# Nanobody mutants against UPF0235 protein E3J82_03340

The target is UPF0235 protein E3J82_03340 from a Thorarchaeota archaeon.

Target sequence: MCPTYMSKMVVEDTADGVLLRVVVKPKSRTRTFIAEIGVESVNLNLRAPAREGKANAELLKRVAKLLKLSTADVVLVSGSKSRDKTLLIRGVMADRVLGALQAVKNNK

Starting nanobody, numbered sequentially along the chain: QVQLQESGGGLVQAGGSLRLSCAASGNIGSILIAGWYRQAPGKEREFVAGILGGSTDYADSVKGRFTISRDNAKNTVYLQMNSLKPEDTAVYYCAALFPSGTRNYWGQGTQVTVSS

In silico complex, binder last:
Amino acid sequence: MCPTYMSKMVVEDTADGVLLRVVVKPKSRTRTFIAEIGVESVNLNLRAPAREGKANAELLKRVAKLLKLSTADVVLVSGSKSRDKTLLIRGVMADRVLGALQAVKNNK
Amino acid sequence: QVQLQESGGGLVQAGGSLRLSCAASGNIGSILIAGWYRQAPGKEREFVAGILGGSTDYADSVKGRFTISRDNAKNTVYLQMNSLKPEDTAVYYCAALFPSGTRNYWGQGTQVTVSS
């Protein structure tokens, strides 16, 4: 009954910031960060292994850099031990996050 | 100021087809992402299909039967529903994201009833 039903789109505005849904591939050999931008998630290639939080740290750092934000503004809110992750991003709106992802993907 | 208006619902026999439309109104720009969701009585709202540019996604339960598409000139998203089953009976909602950075907008829903 609550009208705040989550759409589960790749980006979604909330009262606390933008949710960004990602699927990560750790230990990737490709230099391409953004593999695919889908309706429900963006597929990201990370160099770091999926251990000791290294992949998560790289994820947060690279997303913050892409958006020209501080790492403090990009928080992992679910999926710390999963390839399927959700980030909360402050200081920006969903259309800007989507546009930044698209711009980076198109310019590689 | 954005309004999403669903249309095309109704009563149909099992095996039949319906085409839902979701028209965006207001001077807000093109739809960036759109999706169709449904809610059957007593159940949670679930994802049905979505479109972002040339990419589409479908729930497993509708793959091969439903097709999402869009007409950018009309700022309208469609859901072609074929081979309908009684379990497809639900209120269908559209949701969309627009360039203005507002919250995802939802339509008010359209009823689809599939009789056996």

Every structure and effect described here comes from computed predictions rather than measurements.

## 1. G101A

Would G101A help or hurt the interaction with the target? It is predicted to help. In the binder's CDR3, Gly101 only grazes the target's Asp13, Met93 and Asp95, and alanine grazes just the first two. The contacts do not explain the gain, though alanine may steady the loop by restricting its backbone. This mutant becomes the template for further replacements.

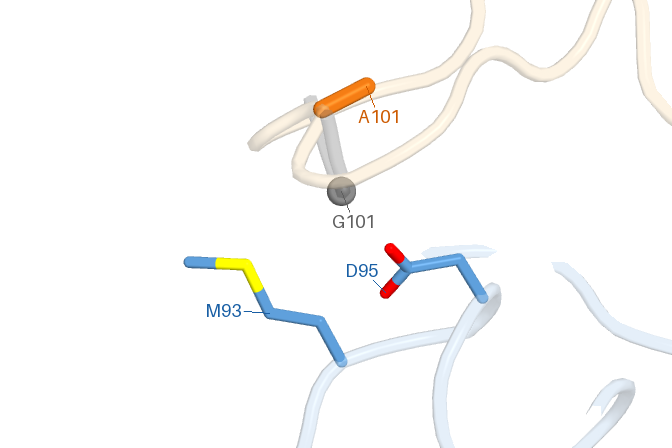
G101A beside target Met93 and Asp95, with the old side chain in gray, the new in orange and target residues in blue. Only one of the repeated predictions is pictured each time, with dashes for its possible hydrogen bonds; a bond that most other predictions lack is treated as absent in the text.

## 2. L32Y+I33D

How does L32Y+I33D change affinity for the target? It probably lowers it sharply. In the template's CDR1, Leu32 rests against target Asp95, and Ile33 against target Met9 and Leu98. The mutant has no reliable modelled pose. Burying a charged aspartate against two nonpolar side chains is a plausible cost, but the bulky tyrosine may contribute too. The template stays.

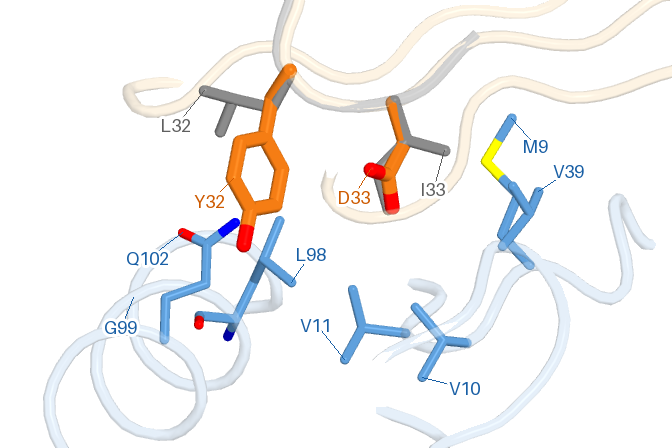
L32Y+I33D laid onto the template's pose, near target Met9, Leu98 and Gln102.

## 3. L97F

Consider L97F. Does it raise, lower or preserve binding? The prediction is that it lowers it greatly. Leu97 in CDR3 packs against Ala94 on a target helix, and with phenylalanine the complex cannot be placed with confidence. Both side chains are hydrophobic, so shape is the likelier problem: a rigid ring may not fit this close to the helix. Leucine is kept.

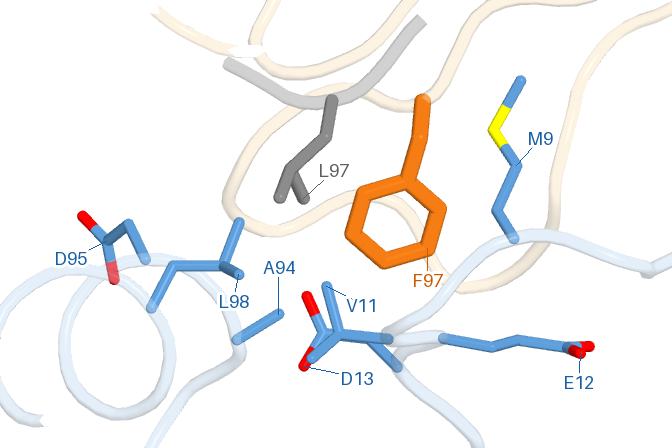
L97F with target Ala94, Asp95 and Leu98 among its neighbors.

## 4. I33V

Suppose I33V were introduced. What would happen to binding? It would probably weaken a great deal. The binder's Ile33 touches both Met9 and Leu98 of the target, while valine, just one carbon smaller, yields no dependable pose. This nonpolar patch seems to need a side chain long enough to reach both residues. The replacement is dropped.

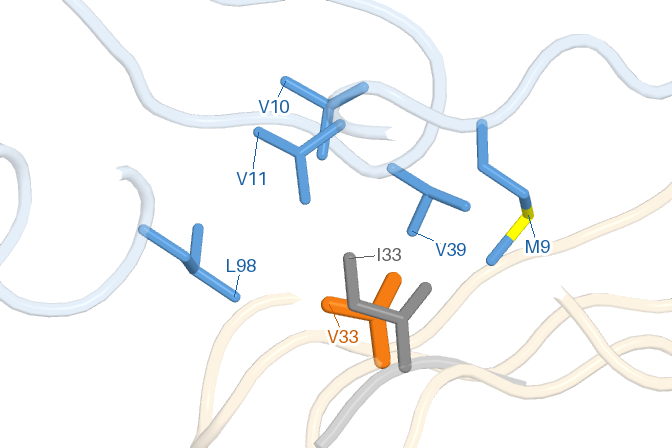
I33V near target Met9, Val11 and Leu98.

## 5. L97M+P99A+S100N+R103A

Does L97M+P99A+S100N+R103A bind more or less tightly than the template? Much less tightly, by prediction. In the template's CDR3, Leu97 packs against target Ala94 and Ser100 has a backbone hydrogen bond to target Asp95. Pro99 and Arg103 merely brush target Asp95 and Asp13, respectively. The mutant's placement is uncertain. Altered packing or a looser loop without proline could be responsible, but the four replacements cannot be separated, and none is kept.

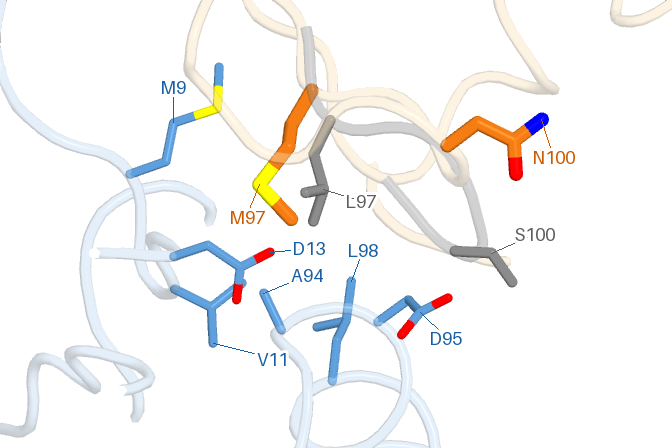
L97M and S100N near target Ala94, Asp95 and Leu98.

## 6. G50P

Does the G50P mutant bind less well than the template? Yes, it is expected to bind far less well. Gly50 in CDR2 hardly touches target Val39, so there is little direct contact to lose, yet proline leaves no credible pose. Its ring restricts the backbone and removes an amide hydrogen, which may distort the start of CDR2. Glycine stays.

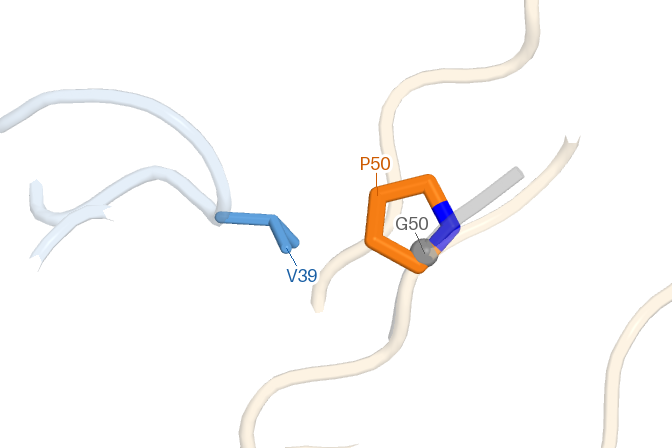
G50P beside target Val39.

## 7. I33L+S100G+T102G+N104M

Would I33L+S100G+T102G+N104M help or hurt? It is predicted to help. The binder's Leu33 keeps isoleucine's packing against target Met9 and Leu98, and Gly100 keeps serine's backbone hydrogen bond to target Asp95. Where Thr102 only skimmed target Asp13 and Met93, Gly102 forms hydrogen bonds with the backbone of target Ala94 and Asp95. Having no side chain probably lets it approach the helix closely. Asn104 had a hydrogen bond to target Ser7 and packed against Glu12, whereas Met104 makes a backbone hydrogen bond to target Asp13.

Elsewhere, binder Tyr37 gains packing on target Met9, and binder Leu52 on target Ile37 and Leu98. Tyr37 loses its bond to the target's Ser7 backbone, while binder Arg45 and Phe47 leave target Tyr5 and Glu40, respectively. No single replacement can take the credit, and all four enter the template.

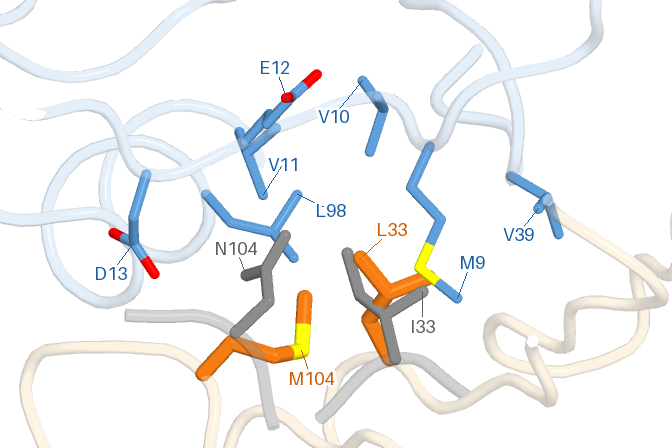
I33L and N104M near target Met9, Glu12, Asp13 and Leu98.

## 8. L32A+G100N

How does L32A+G100N change affinity? It probably lowers it. The binder's Leu32 lightly touches target Asp95, Leu98 and Gln102, and alanine retains only the touch on Leu98. Asn100 lacks glycine's backbone hydrogen bond to target Asp95. Binder Gly102 also loses its bond to target Ala94, and binder Leu52 slips off target Leu98. New packing of binder Leu52 on target Gly38 and binder Met104 on target Met9 apparently cannot offset the looser hold on the helix. The template stands.

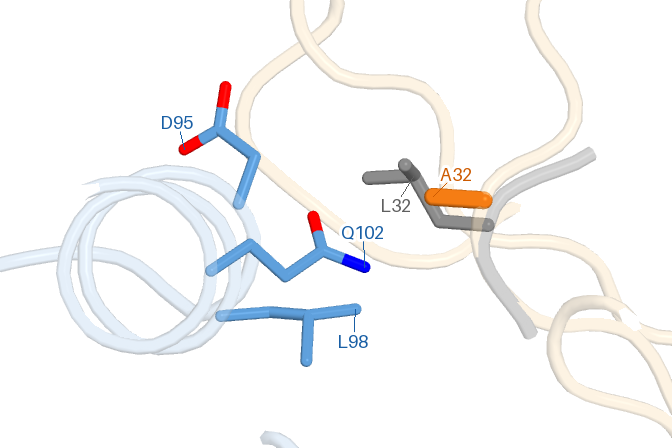
L32A near target Asp95, Leu98 and Gln102.

## 9. L32V+G50Y+L97I+F98M

Consider L32V+G50Y+L97I+F98M. Does it raise, lower or preserve binding? It lowers predicted binding steeply. Of these four binder residues, Leu32, Gly50 and Phe98 make only glancing contacts, while Leu97 now packs against target Ala94, Asp95 and Leu98. No trustworthy pose emerges. Isoleucine's branch near the backbone might spoil that fit, or tyrosine might crowd the space by target Met9 and Val39, but the cause is unresolved. None is adopted.

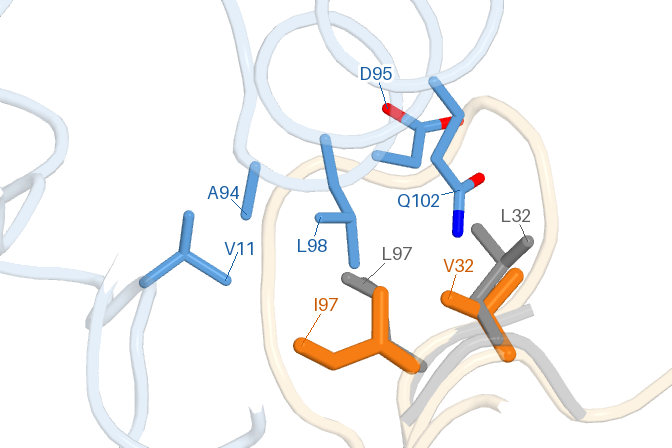
L97I and L32V laid onto the template's pose, near target Ala94, Asp95, Leu98 and Gln102.

## 10. G102T+M104R

Suppose G102T+M104R were introduced. What would happen to binding? It would probably weaken severely. Both replacements affect CDR3 residues that make backbone hydrogen bonds: Gly102 to target Ala94 and Asp95, and Met104 to target Asp13. Arginine might seem to suit the nearby acidic residues, but the mutant has no convincing pose. Restoring threonine may block the close approach to the helix, although arginine could share the blame. The template is unchanged.

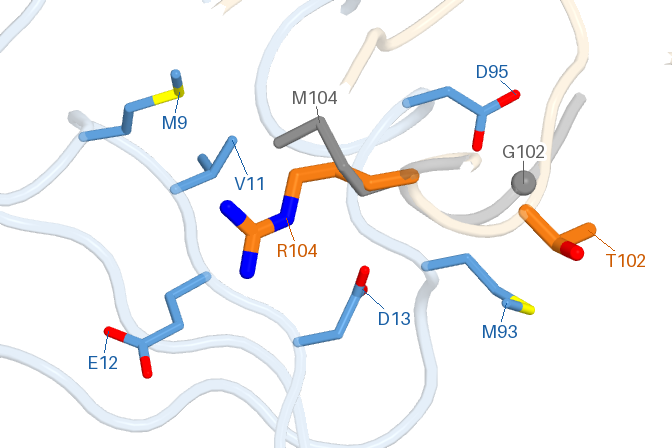
G102T+M104R laid onto the template's pose, near target Asp13, Met93 and Asp95.

## 11. I28V+D57S

Does I28V+D57S bind more or less tightly than the template? More tightly, by prediction. Neither isoleucine nor valine at CDR1 position 28 makes steady target contact. In CDR2, Asp57 packs against target Val39 but brings its negative charge close to target Glu40. Serine packs against both and forms a hydrogen bond to Glu40. Trading repulsion for a hydrogen bond is the likely benefit, though D57S is not tested alone. Both replacements are carried forward.

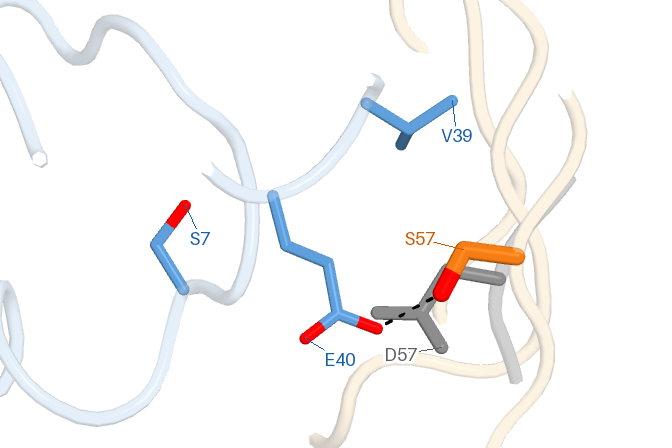
D57S near target Ser7, Val39 and Glu40.

## 12. L97V+G100V

Does L97V+G100V bind less well than the template? Yes, far less well in the prediction. The binder's Val97 still packs against target Ala94, Asp95 and Leu98, though perhaps less snugly than leucine. Val100 loses glycine's backbone hydrogen bond to target Asp95. Further off, binder Tyr37 loses its hydrogen bond and packing with target Ser7, binder Phe47 gains packing there, and binder Leu32 moves from target Asp95 to Leu98. The pattern suggests that the binder sits differently. Neither valine is kept.

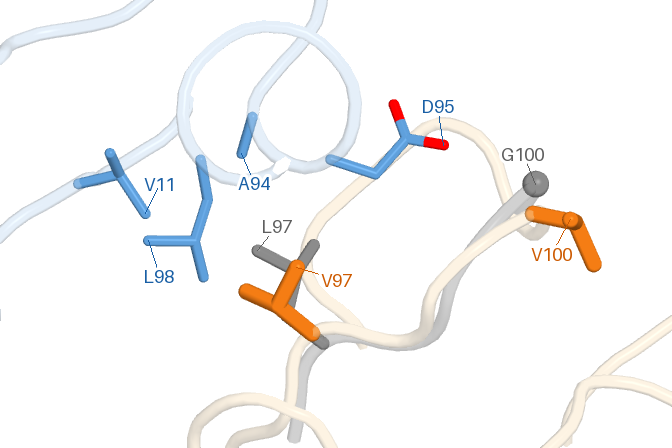
L97V+G100V near target Val11, Ala94, Asp95 and Leu98.

## 13. L52D+M104L

Would L52D+M104L help or hurt? It is expected to hurt considerably. Leu52 in CDR2 lies against the target's Ile37, Val39 and Leu98, and binder Met104 has a backbone hydrogen bond to target Asp13. The mutant cannot be positioned reliably. A charged aspartate would be a poor partner for three hydrophobic residues, making L52D the stronger suspect, but M104L is not cleared. The template remains.

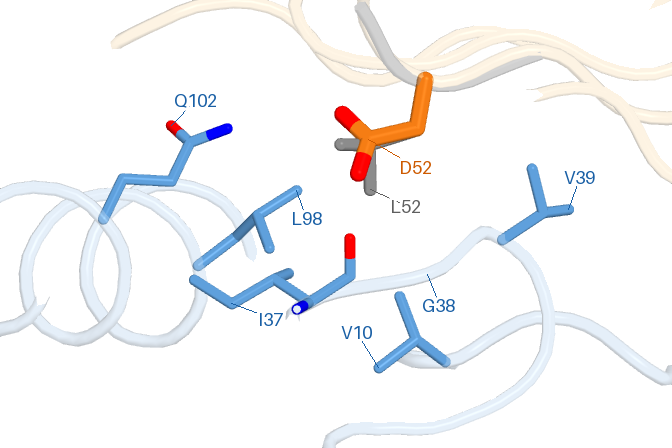
L52D laid onto the template's pose, near target Ile37, Val39 and Leu98.

## 14. G102S

How does G102S change affinity? It probably lowers it greatly. The binder's Gly102 forms hydrogen bonds with target Ala94 and Asp95, whereas serine only brushes target Asp13 and Met93, as threonine once did. Binder Ala101 loses its backbone bond to target Asp95, and binder Leu33 and Leu97 both lose packing on target Leu98. The only gain is binder Met104 against target Met9. This lone replacement suggests that even a small side chain prevents the loop's close fit to the helix. Glycine is retained.

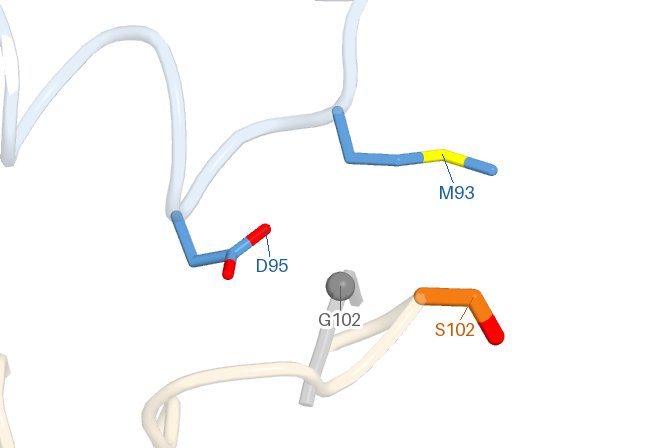
G102S beside target Met93 and Asp95.

## 15. S55V+G100R+A101S+G102T

Consider S55V+G100R+A101S+G102T. Does it raise, lower or preserve binding? Predicted binding falls a long way. In CDR2, Val55 packs against target Val39, which serine scarcely reached. In CDR3, Arg100 and Ser101 keep the backbone hydrogen bonds to target Asp95. Thr102, however, loses glycine's bonds to target Ala94 and Asp95, and binder Leu33 and Leu97 again come away from target Leu98. The resemblance to G102S points to position 102 without excluding the others. The mutant is set aside.

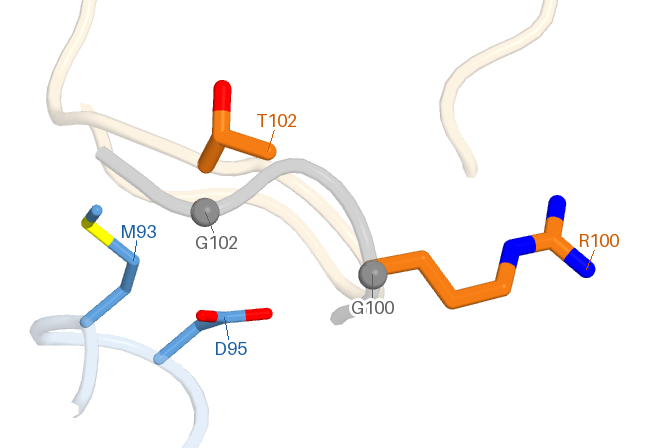
G102T and G100R near target Met93 and Asp95.

## 16. S55V+S57D+A101S+G102T

Suppose S55V+S57D+A101S+G102T were introduced. What would happen to binding? It would probably weaken markedly. In the template, Ser55 grazes target Val39, Ser57 has a hydrogen bond to target Glu40, and Ala101 and Gly102 make backbone bonds to the target helix. The mutant has no secure pose. Asp57 could restore the charge repulsion and Thr102 could hold CDR3 off the helix, but their shares are unknown. The template is kept.

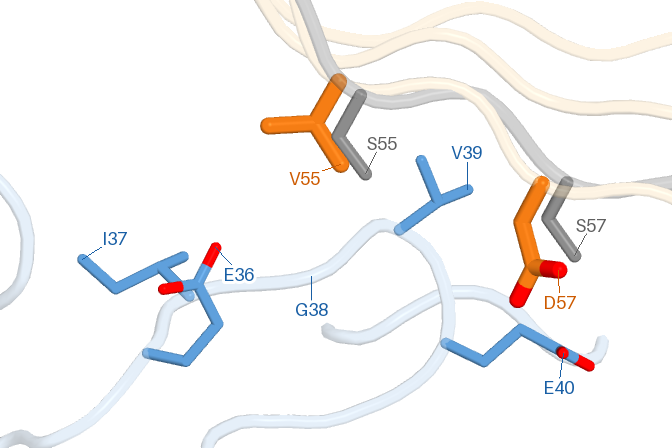
S57D and S55V near target Ile37, Val39 and Glu40.

## What does this target want from a binder?

The best design overall is mutant 11, which carries I28V+I33L+D57S+S100G+G101A+T102G+N104M. It has a confidently modelled interface and is predicted to bind far better than the starting nanobody.

Final sequence: QVQLQESGGGLVQAGGSLRLSCAASGNVGSILLAGWYRQAPGKEREFVAGILGGSTSYADSVKGRFTISRDNAKNTVYLQMNSLKPEDTAVYYCAALFPGAGRMYWGQGTQVTVSS

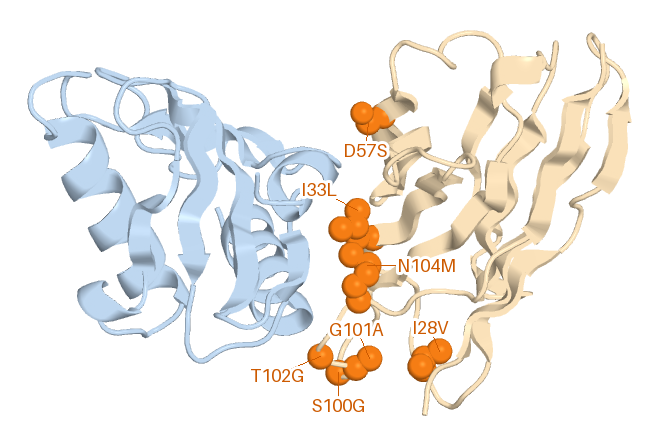
The final complex, with the target in pale blue, the binder in pale orange and side chains that differ from the start as orange spheres.

The predictions favor a CDR3 whose backbone meets the target helix at Ala94 and Asp95, with Gly100, Ala101 and Gly102 supplying hydrogen bonds. Glycine at 102 has the most direct support. Position 100 can keep its bond with serine or arginine, and binder Met104 adds a backbone bond to target Asp13.

They also favor leucines at binder positions 33, 52 and 97, gathered around target Leu98 and reaching Met9, Ile37, Val39 and Ala94. Binder Leu32 rests on target Asp95, and the framework's Tyr37 and Phe47 cover target Ser7 to Met9. Beside target Glu40, a small, neutral hydrogen-bonding residue such as serine suits position 57.

The predictions argue against a side chain at 102, valine at 33, phenylalanine at 97 and proline at 50. On the less direct evidence of combined replacements, they also discourage aspartate at 33, 52 or 57, where it would face nonpolar surface or a like charge.